# Fitting an antibody to an acidic, partly nonpolar surface

This site on a carrier domain-containing protein from Gammaproteobacteria mixes carboxylates with aliphatic side chains. Covering nonpolar surface is generally favorable, but stripping water from a carboxylate is costly, and the binder, an antibody Fv, must balance the two.

Target sequence: MSNETKLMEIIAEILEVDIGELTFNTELNEDLWDSLAVVTFISEVDSNFEKIISPAEVSAAKTVADLLSLVK

Starting design: VH: EVQLVQSGAEVKKPGASVKVSCKASGYTFTSYAMHWVRQAPGQGLEWIGGILIRYGLTIYRRKFQGRVTMTADTSTSTVYMELSSLRSEDTAVYYCARLYGYYFDYWGQGTLVTVSS VL: DVQVTQSPSSLSASVGDRVTITCRSSQSRSKSRRRRSFSWYLHKPGKAPQLLIYEASTRASGVPDRFSGSGSGTDFTLTISSLQPEDFATYYCMQSYLVLTTFGQGTKVEIK

Backbone model:
Amino acid sequence: MSNETKLMEIIAEILEVDIGELTFNTELNEDLWDSLAVVTFISEVDSNFEKIISPAEVSAAKTVADLLSLVK
Amino acid sequence: EVQLVQSGAEVKKPGASVKVSCKASGYTFTSYAMHWVRQAPGQGLEWIGGILIRYGLTIYRRKFQGRVTMTADTSTSTVYMELSSLRSEDTAVYYCARLYGYYFDYWGQGTLVTVSS
Amino acid sequence: DVQVTQSPSSLSASVGDRVTITCRSSQSRSKSRRRRSFSWYLHKPGKAPQLLIYEASTRASGVPDRFSGSGSGTDFTLTISSLQPEDFATYYCMQSYLVLTTFGQGTKVEIK
């Protein structure tokens, strides 16, 4: 399974949506992308990938594509 | 060999604070989150919260939000848990536990905190 | 909030008995079972908890073959096929869902 697919699954779980509803352009509004969502994403990335990511950049992300680019 | 060594037992009065330490060795300290779990007399295990050590980010169970603070010192490979406004029901053995993926693979020996008048 | 309920709360058994402990998670808003992780721990007074089973069915290193785990979805089972003297302890299941961790209330296994 690709890193992109794993990340999409993680994002879908955090947003509590079906993965088929996510696109790269899906927007992360402030009500959904709150501090708990941000910490959860960082924790999942840390557990599933050996990549260091910036909490400030995760918090500032506007779209799913933004999140994907942070993990590469 | 992974080891988690906690500070010694504490006796506190109601209203005080306690700070328990957990020193880690045998692995890359920043690569794993550290969590805290307690057991009060006659009760089961209760999750308190955890810290993502690499980032200094914390997650607390709602029950403890506002009374607990978790910190880490990477220079000494030590995690701290501070619990404030102590009450008698906070009497418990407090454990640190290393999170590997989604489960706790190594645990500290426990620290008894007694809160009494 | 997710609740995790163990059954029974306690049991009495003899050395050599087959012991079965169940763990049930309340259903949350999320129905995905892929993101839930279940593990089992053994805890004796004065000792740290010890990991027995992770990912529902995988034995931790050094855990004897008599311990097995099974289950899926919201229902999970720990089985001790032939109880030994060192197995008298309290057993906890734990569910991890994303960053949230919940222990069951425990099952005390006592000598009959």

All structures and shifts in binding are computed predictions, unconfirmed by measurement. Numbering is sequential along each chain, following no antibody scheme.

## Heavy-chain L57M and G101K

Heavy-chain Leu57 rests against target Val39, Ile42 and Pro55, while heavy-chain Gly101 grazes target Ser47. With L57M and G101K, the binder is predicted to bind more tightly, and this becomes the working design.

Met57 keeps the same partners, and Lys101 still only grazes the serine. Flexible methionine may fit the nonpolar patch better, or lysine may complement the target's negative charge; their contributions cannot be separated.

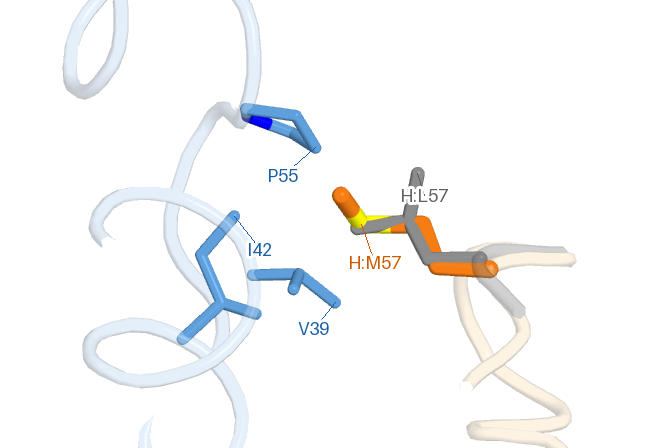
Heavy-chain L57M, with the old side chain gray, the new one orange, and target Val39, Ile42 and Pro55 blue. The close-ups each come from a single predicted structure, whose polar contacts are dashed; the discussion ignores those that don't recur across predictions.

## Light-chain L98R

Light-chain Leu98 lies against target Glu13, Ile14, Thr40 and Glu44. The computed verdict on L98R is an equivalent binder, so the working design stands.

Arg98 makes a backbone hydrogen bond to target Thr40, and the pose shifts. Light-chain Tyr97 gains a hydrogen bond to target Glu16, while light-chain Arg35 loses packing and its salt bridge to target Glu44. Gains and losses plausibly cancel.

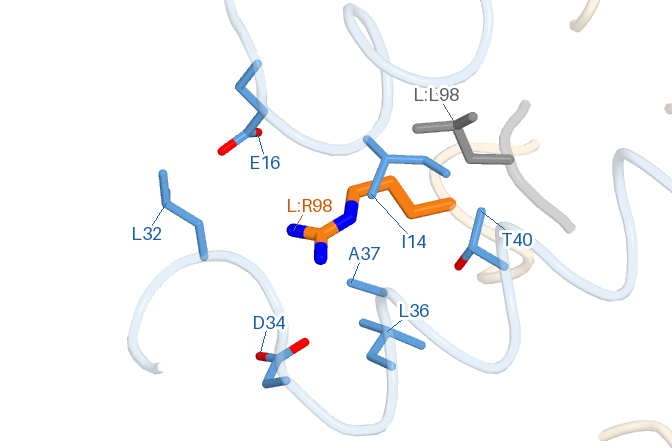
Light-chain L98R among target Ile14, Glu16, Leu36 and Thr40.

## Heavy-chain Y102N and light-chain R35H

Heavy-chain Tyr102 hydrogen-bonds to target Glu44 and Asn48. Light-chain Arg35 engages both too, along with target Ile10 and Glu13. Taken together, Y102N and R35H are predicted to disfavor binding and are dropped.

Asn102 has no lasting contact, and His35 turns to target Lys6 and Glu9. Both shorter side chains abandon target Glu44, a likely cost.

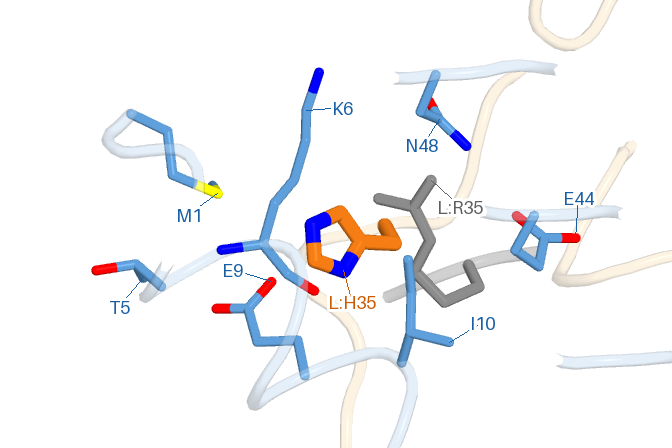
Light-chain R35H with target Lys6, Glu9, Glu44 and Asn48.

## Heavy-chain S31F and Y102N

Heavy-chain Ser31 brushes target Asp46, and heavy-chain Tyr102 bonds to target Glu44 and Asn48. As for S31F with Y102N, the modelled binder ends up binding far worse, and neither is kept.

No reliable pose emerges, so contacts cannot explain the result. Losing the tyrosine is common to this setback and the previous one, though the bulky phenylalanine may also contribute.

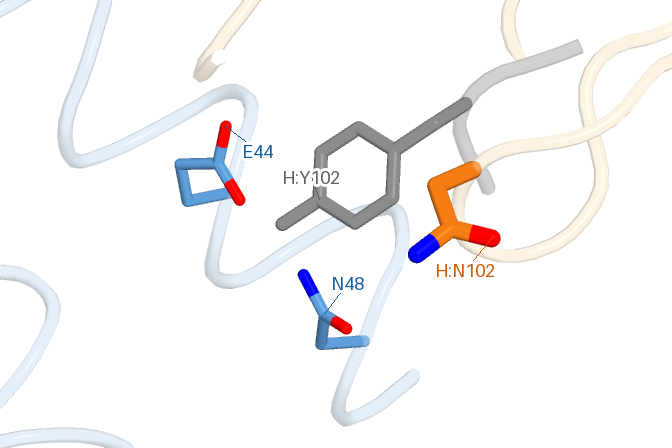
Heavy-chain Y102N beside target Glu44 and Asn48.

## Light-chain R29P

Light-chain Arg29 has no persistent target contact in the working design. In terms of predicted binding, R29P is a step backward, and arginine stays.

Pro29 also finds no partner, while light-chain Arg35 loses its salt bridge to target Glu44. Proline may constrain their shared loop, and removing a positive charge may weaken long-range attraction.

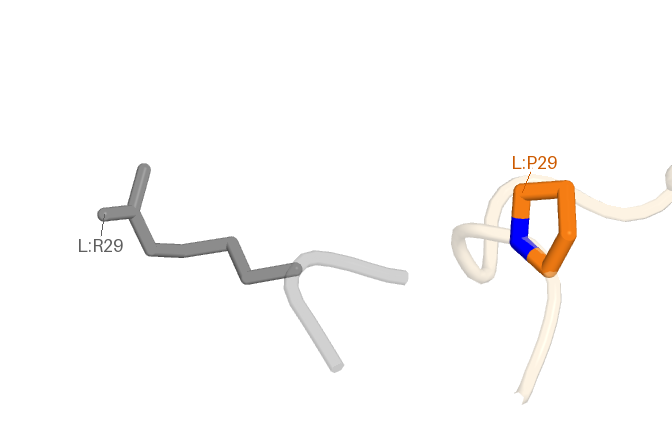
Light-chain R29P, with the old binder laid onto the new pose and no target residue near enough to draw.

## Light-chain R34F and L98R

Light-chain Arg34 makes a backbone hydrogen bond to target Glu13, and light-chain Leu98 touches target Glu13, Ile14, Thr40 and Glu44. R34F with L98R is likely an improvement, by prediction, and both enter the working design.

Phe34 has no stable contact, but the pose shifts and Arg98 forms a salt bridge with target Glu16. Light-chain Tyr97 and Arg29 add hydrogen bonds to that glutamate, the latter to its backbone. Since L98R alone is neutral, R34F appears to matter, perhaps by letting the loops settle around this residue.

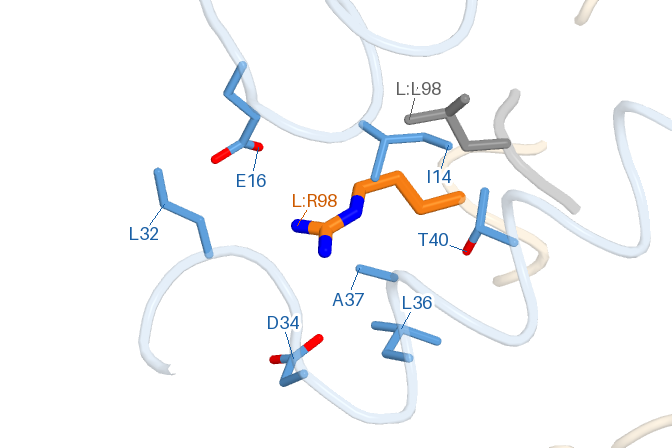
Light-chain L98R with target Ile14, Glu16, Asp34 and Thr40.

## Light-chain R98L and V99I

Light-chain Arg98 pairs with target Glu16, and light-chain Val99 rests on target Thr40. With R98L and V99I, the binder is expected to bind less tightly, so both are discarded.

Leu98 returns to target Glu13, Ile14 and Thr40, while Ile99 meets target Ser43. The salt bridge and neighboring hydrogen bonds to target Glu16 vanish, and packing apparently cannot compensate.

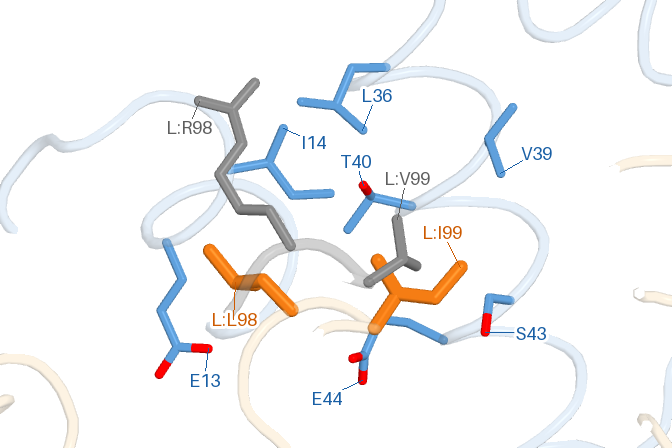
Light-chain R98L and V99I near target Glu13, Ile14, Thr40 and Ser43.

## Light-chain R98I

Here only light-chain Arg98, the salt-bridge partner of target Glu16, changes. The computed verdict on R98I is a severely impaired binder, and arginine remains.

Ile98 touches only target Thr40, and light-chain Arg29 and Tyr97 again release target Glu16. This isolated change suggests that, in the present pose, arginine supports a whole polar network.

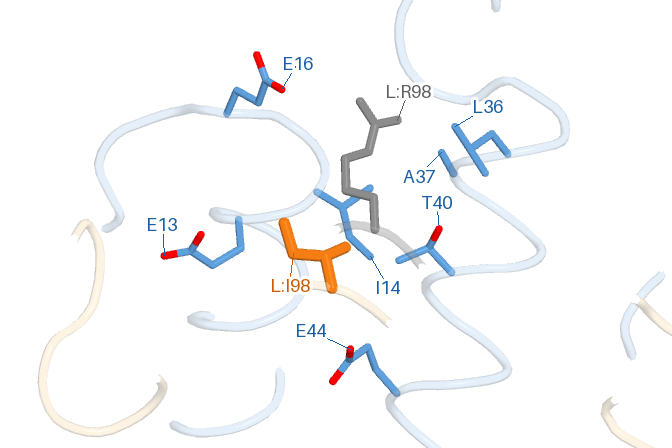
Light-chain R98I with target Glu13, Glu16 and Thr40.

## Heavy-chain A33Q, R54H and Y103H

Heavy-chain Ala33 and Tyr103 lack steady contacts; heavy-chain Arg54 pairs with target Asp46 and leans on target Ile52. Taken as a set, A33Q, R54H and Y103H are predicted to favor binding, and all are carried forward.

Gln33 hydrogen-bonds to target Ser43, His54 retains the packing without the salt bridge, and His103 remains unengaged. Heavy-chain Lys101 gains a backbone hydrogen bond to target Ser47. The new bonds may outweigh the lost ion pair, but no single change can be credited.

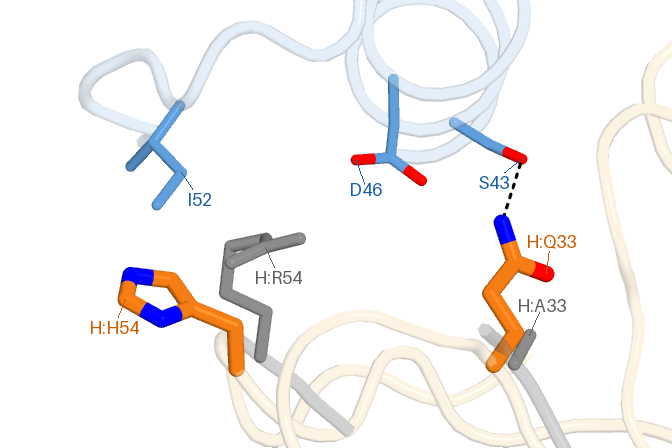
Heavy-chain R54H and A33Q with target Ser43, Asp46 and Ile52.

## Heavy-chain L52I and K101Q, light-chain R33N

Heavy-chain Leu52 touches target Val39 and Ser43, heavy-chain Lys101 bonds to target Ser47, and light-chain Arg33 forms salt bridges with target Glu13 and Glu44. As for L52I, K101Q and R33N, predicted binding ends up worse, and the working design stands.

Ile52 contacts target Ser43 and Asp46, Gln101 merely skims the surface, and Asn33 disengages. Removing two positive charges, including one shared between carboxylates, is a plausible cause.

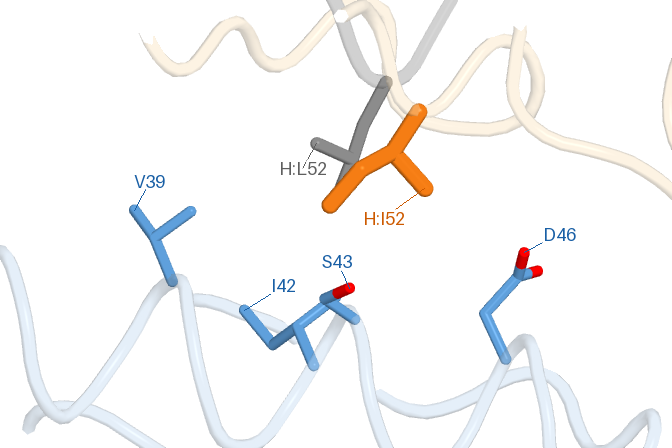
Heavy-chain L52I with target Val39, Ile42, Ser43 and Asp46.

## Heavy-chain Y102R and light-chain R33K

Heavy-chain Tyr102 contacts target Glu44, Ser47 and Asn48, while light-chain Arg33 spans target Glu13 and Glu44. In terms of modelled binding, Y102R with R33K falls behind the working design and is set aside.

Arg102 takes over both salt bridges, leaving Lys33 brushing target Glu9 and Ala12. Added positive charge seems insufficient when ion pairs are merely reassigned and the tyrosine's hydrogen bonds and packing are lost.

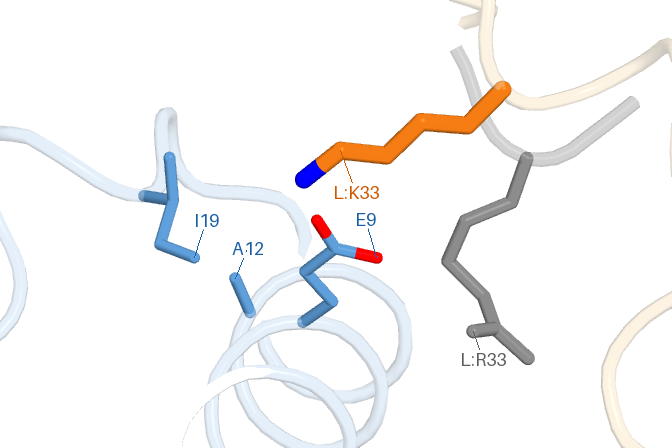
Light-chain R33K near target Glu9, Ala12 and Ile19, with the old binder laid onto the new pose.

## Heavy-chain Y55L and M57W, light-chain S30A

Heavy-chain Tyr55 covers target Ile42, Ile52 and Pro55 and hydrogen-bonds to the backbone of target Ile53. Heavy-chain Met57 adjoins it on that patch, and light-chain Ser30 grazes target Glu13. Y55L, M57W and S30A together are a large predicted setback, and none is retained.

No dependable pose is available to explain why. Leucine cannot supply tyrosine's hydroxyl, and tryptophan may crowd the patch, but neither effect is isolated.

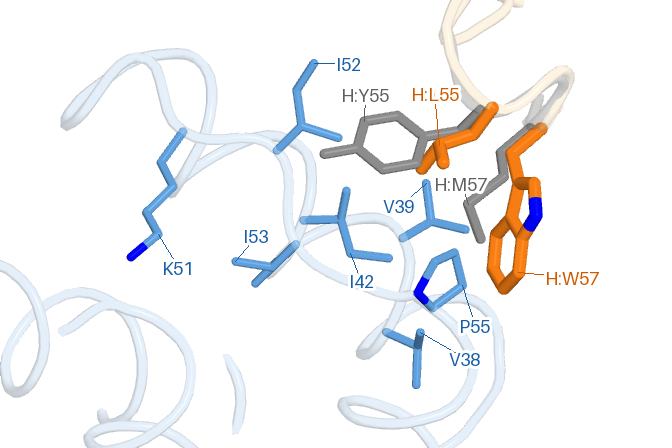
Heavy-chain Y55L and M57W with target Val39, Ile42, Ile52, Ile53 and Pro55.

## Light-chain V99L

Light-chain Val99 touches only target Thr40. With V99L, the binder is predicted to bind more tightly, and the change joins the working design.

Leu99 reaches target Val39 and Ser43 as well, and light-chain Arg98 gains a backbone hydrogen bond to target Thr40. The longer side chain probably covers the helix more fully.

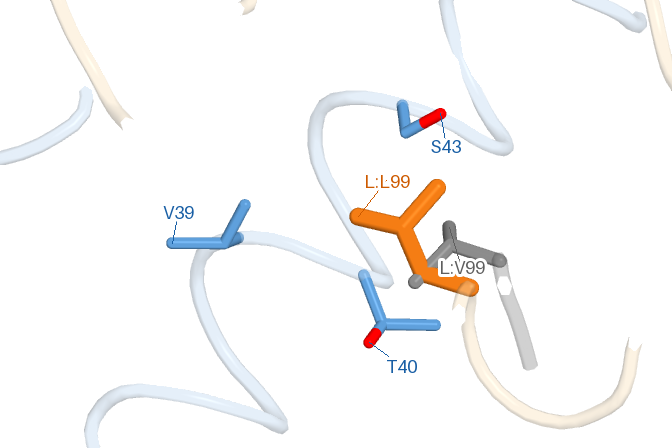
Light-chain V99L against target Val39, Thr40 and Ser43.

## Heavy-chain H54W

Heavy-chain His54 leans on target Ile52. The computed verdict on H54W is an equivalent binder, so histidine stays.

Trp54 makes the same contact, and its larger ring apparently finds nothing more to cover.

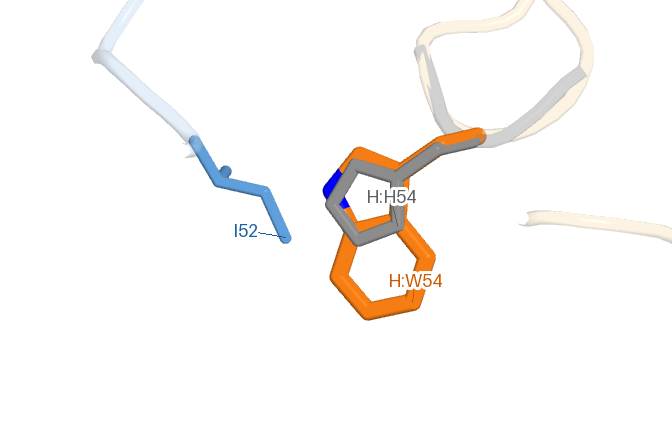
Heavy-chain H54W beside target Ile52.

## Light-chain S30H, R33H and R98Y

Light-chain Ser30 touches target Glu13, light-chain Arg33 bridges target Glu13 and Glu44, and light-chain Arg98 engages target Glu13, Ile14, Glu16 and Thr40. Taken together, S30H, R33H and R98Y are predicted to disfavor binding strongly and are dropped.

His30 hydrogen-bonds to target Glu13, His33 scarcely reaches target Glu44, and Tyr98 lies against target Ile10, Glu13, Thr40 and Glu44. These largely neutral rings probably cannot replace the arginines' salt bridges.

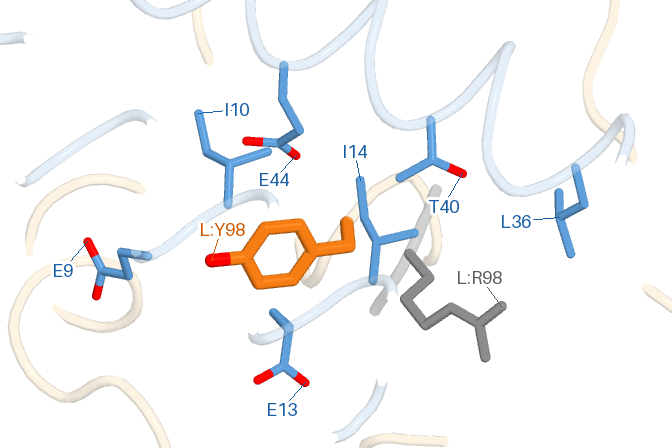
Light-chain R98Y with target Ile10, Glu13, Thr40 and Glu44.

## The resulting design and what the target wants

The best design, predicted to bind far better than the start, carries heavy-chain A33Q, R54H, L57M, G101K and Y103H with light-chain R34F, L98R and V99L.

Final sequence: VH: EVQLVQSGAEVKKPGASVKVSCKASGYTFTSYQMHWVRQAPGQGLEWIGGILIHYGMTIYRRKFQGRVTMTADTSTSTVYMELSSLRSEDTAVYYCARLYKYHFDYWGQGTLVTVSS VL: DVQVTQSPSSLSASVGDRVTITCRSSQSRSKSRFRRSFSWYLHKPGKAPQLLIYEASTRASGVPDRFSGSGSGTDFTLTISSLQPEDFATYYCMQSYRLLTTFGQGTKVEIK

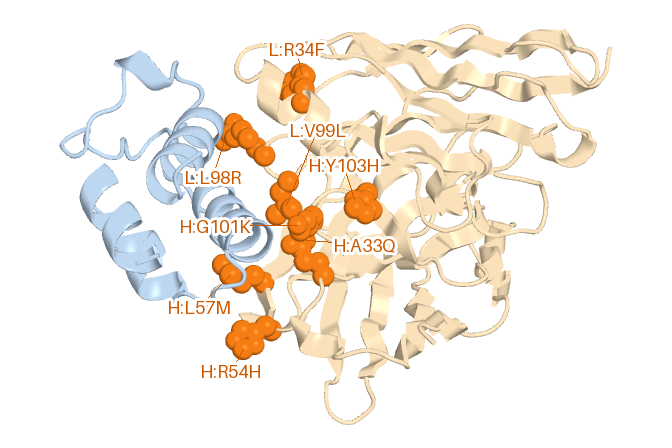
The final complex, with the target pale blue, the binder pale orange and side chains differing from the start as orange spheres.

On the acidic side, the predictions favor well-placed arginines. Light-chain Arg98 holds target Glu16, supported by light-chain Tyr97 and Arg29, although its advantage appears only alongside light-chain Phe34. Light-chain Arg33 spans target Glu13 and Glu44, while heavy-chain Tyr102 hydrogen-bonds to target Glu44 and Asn48.

On the nonpolar side, they favor aromatic Tyr55 and flexible Met57 of the heavy chain over the patch formed by target Val39, Ile42 and Pro55. Leucines at heavy-chain 52 and light-chain 99 extend the packing, and heavy-chain Gln33 offers target Ser43 a polar partner. Heavy-chain 54 accepts histidine or tryptophan.

The predictions argue directly against isoleucine at light-chain 98 and proline at light-chain 29. Less certainly, because the changes come in groups, they discourage replacing light-chain Arg33, heavy-chain Tyr55 or heavy-chain Tyr102, or placing tryptophan at heavy-chain 57.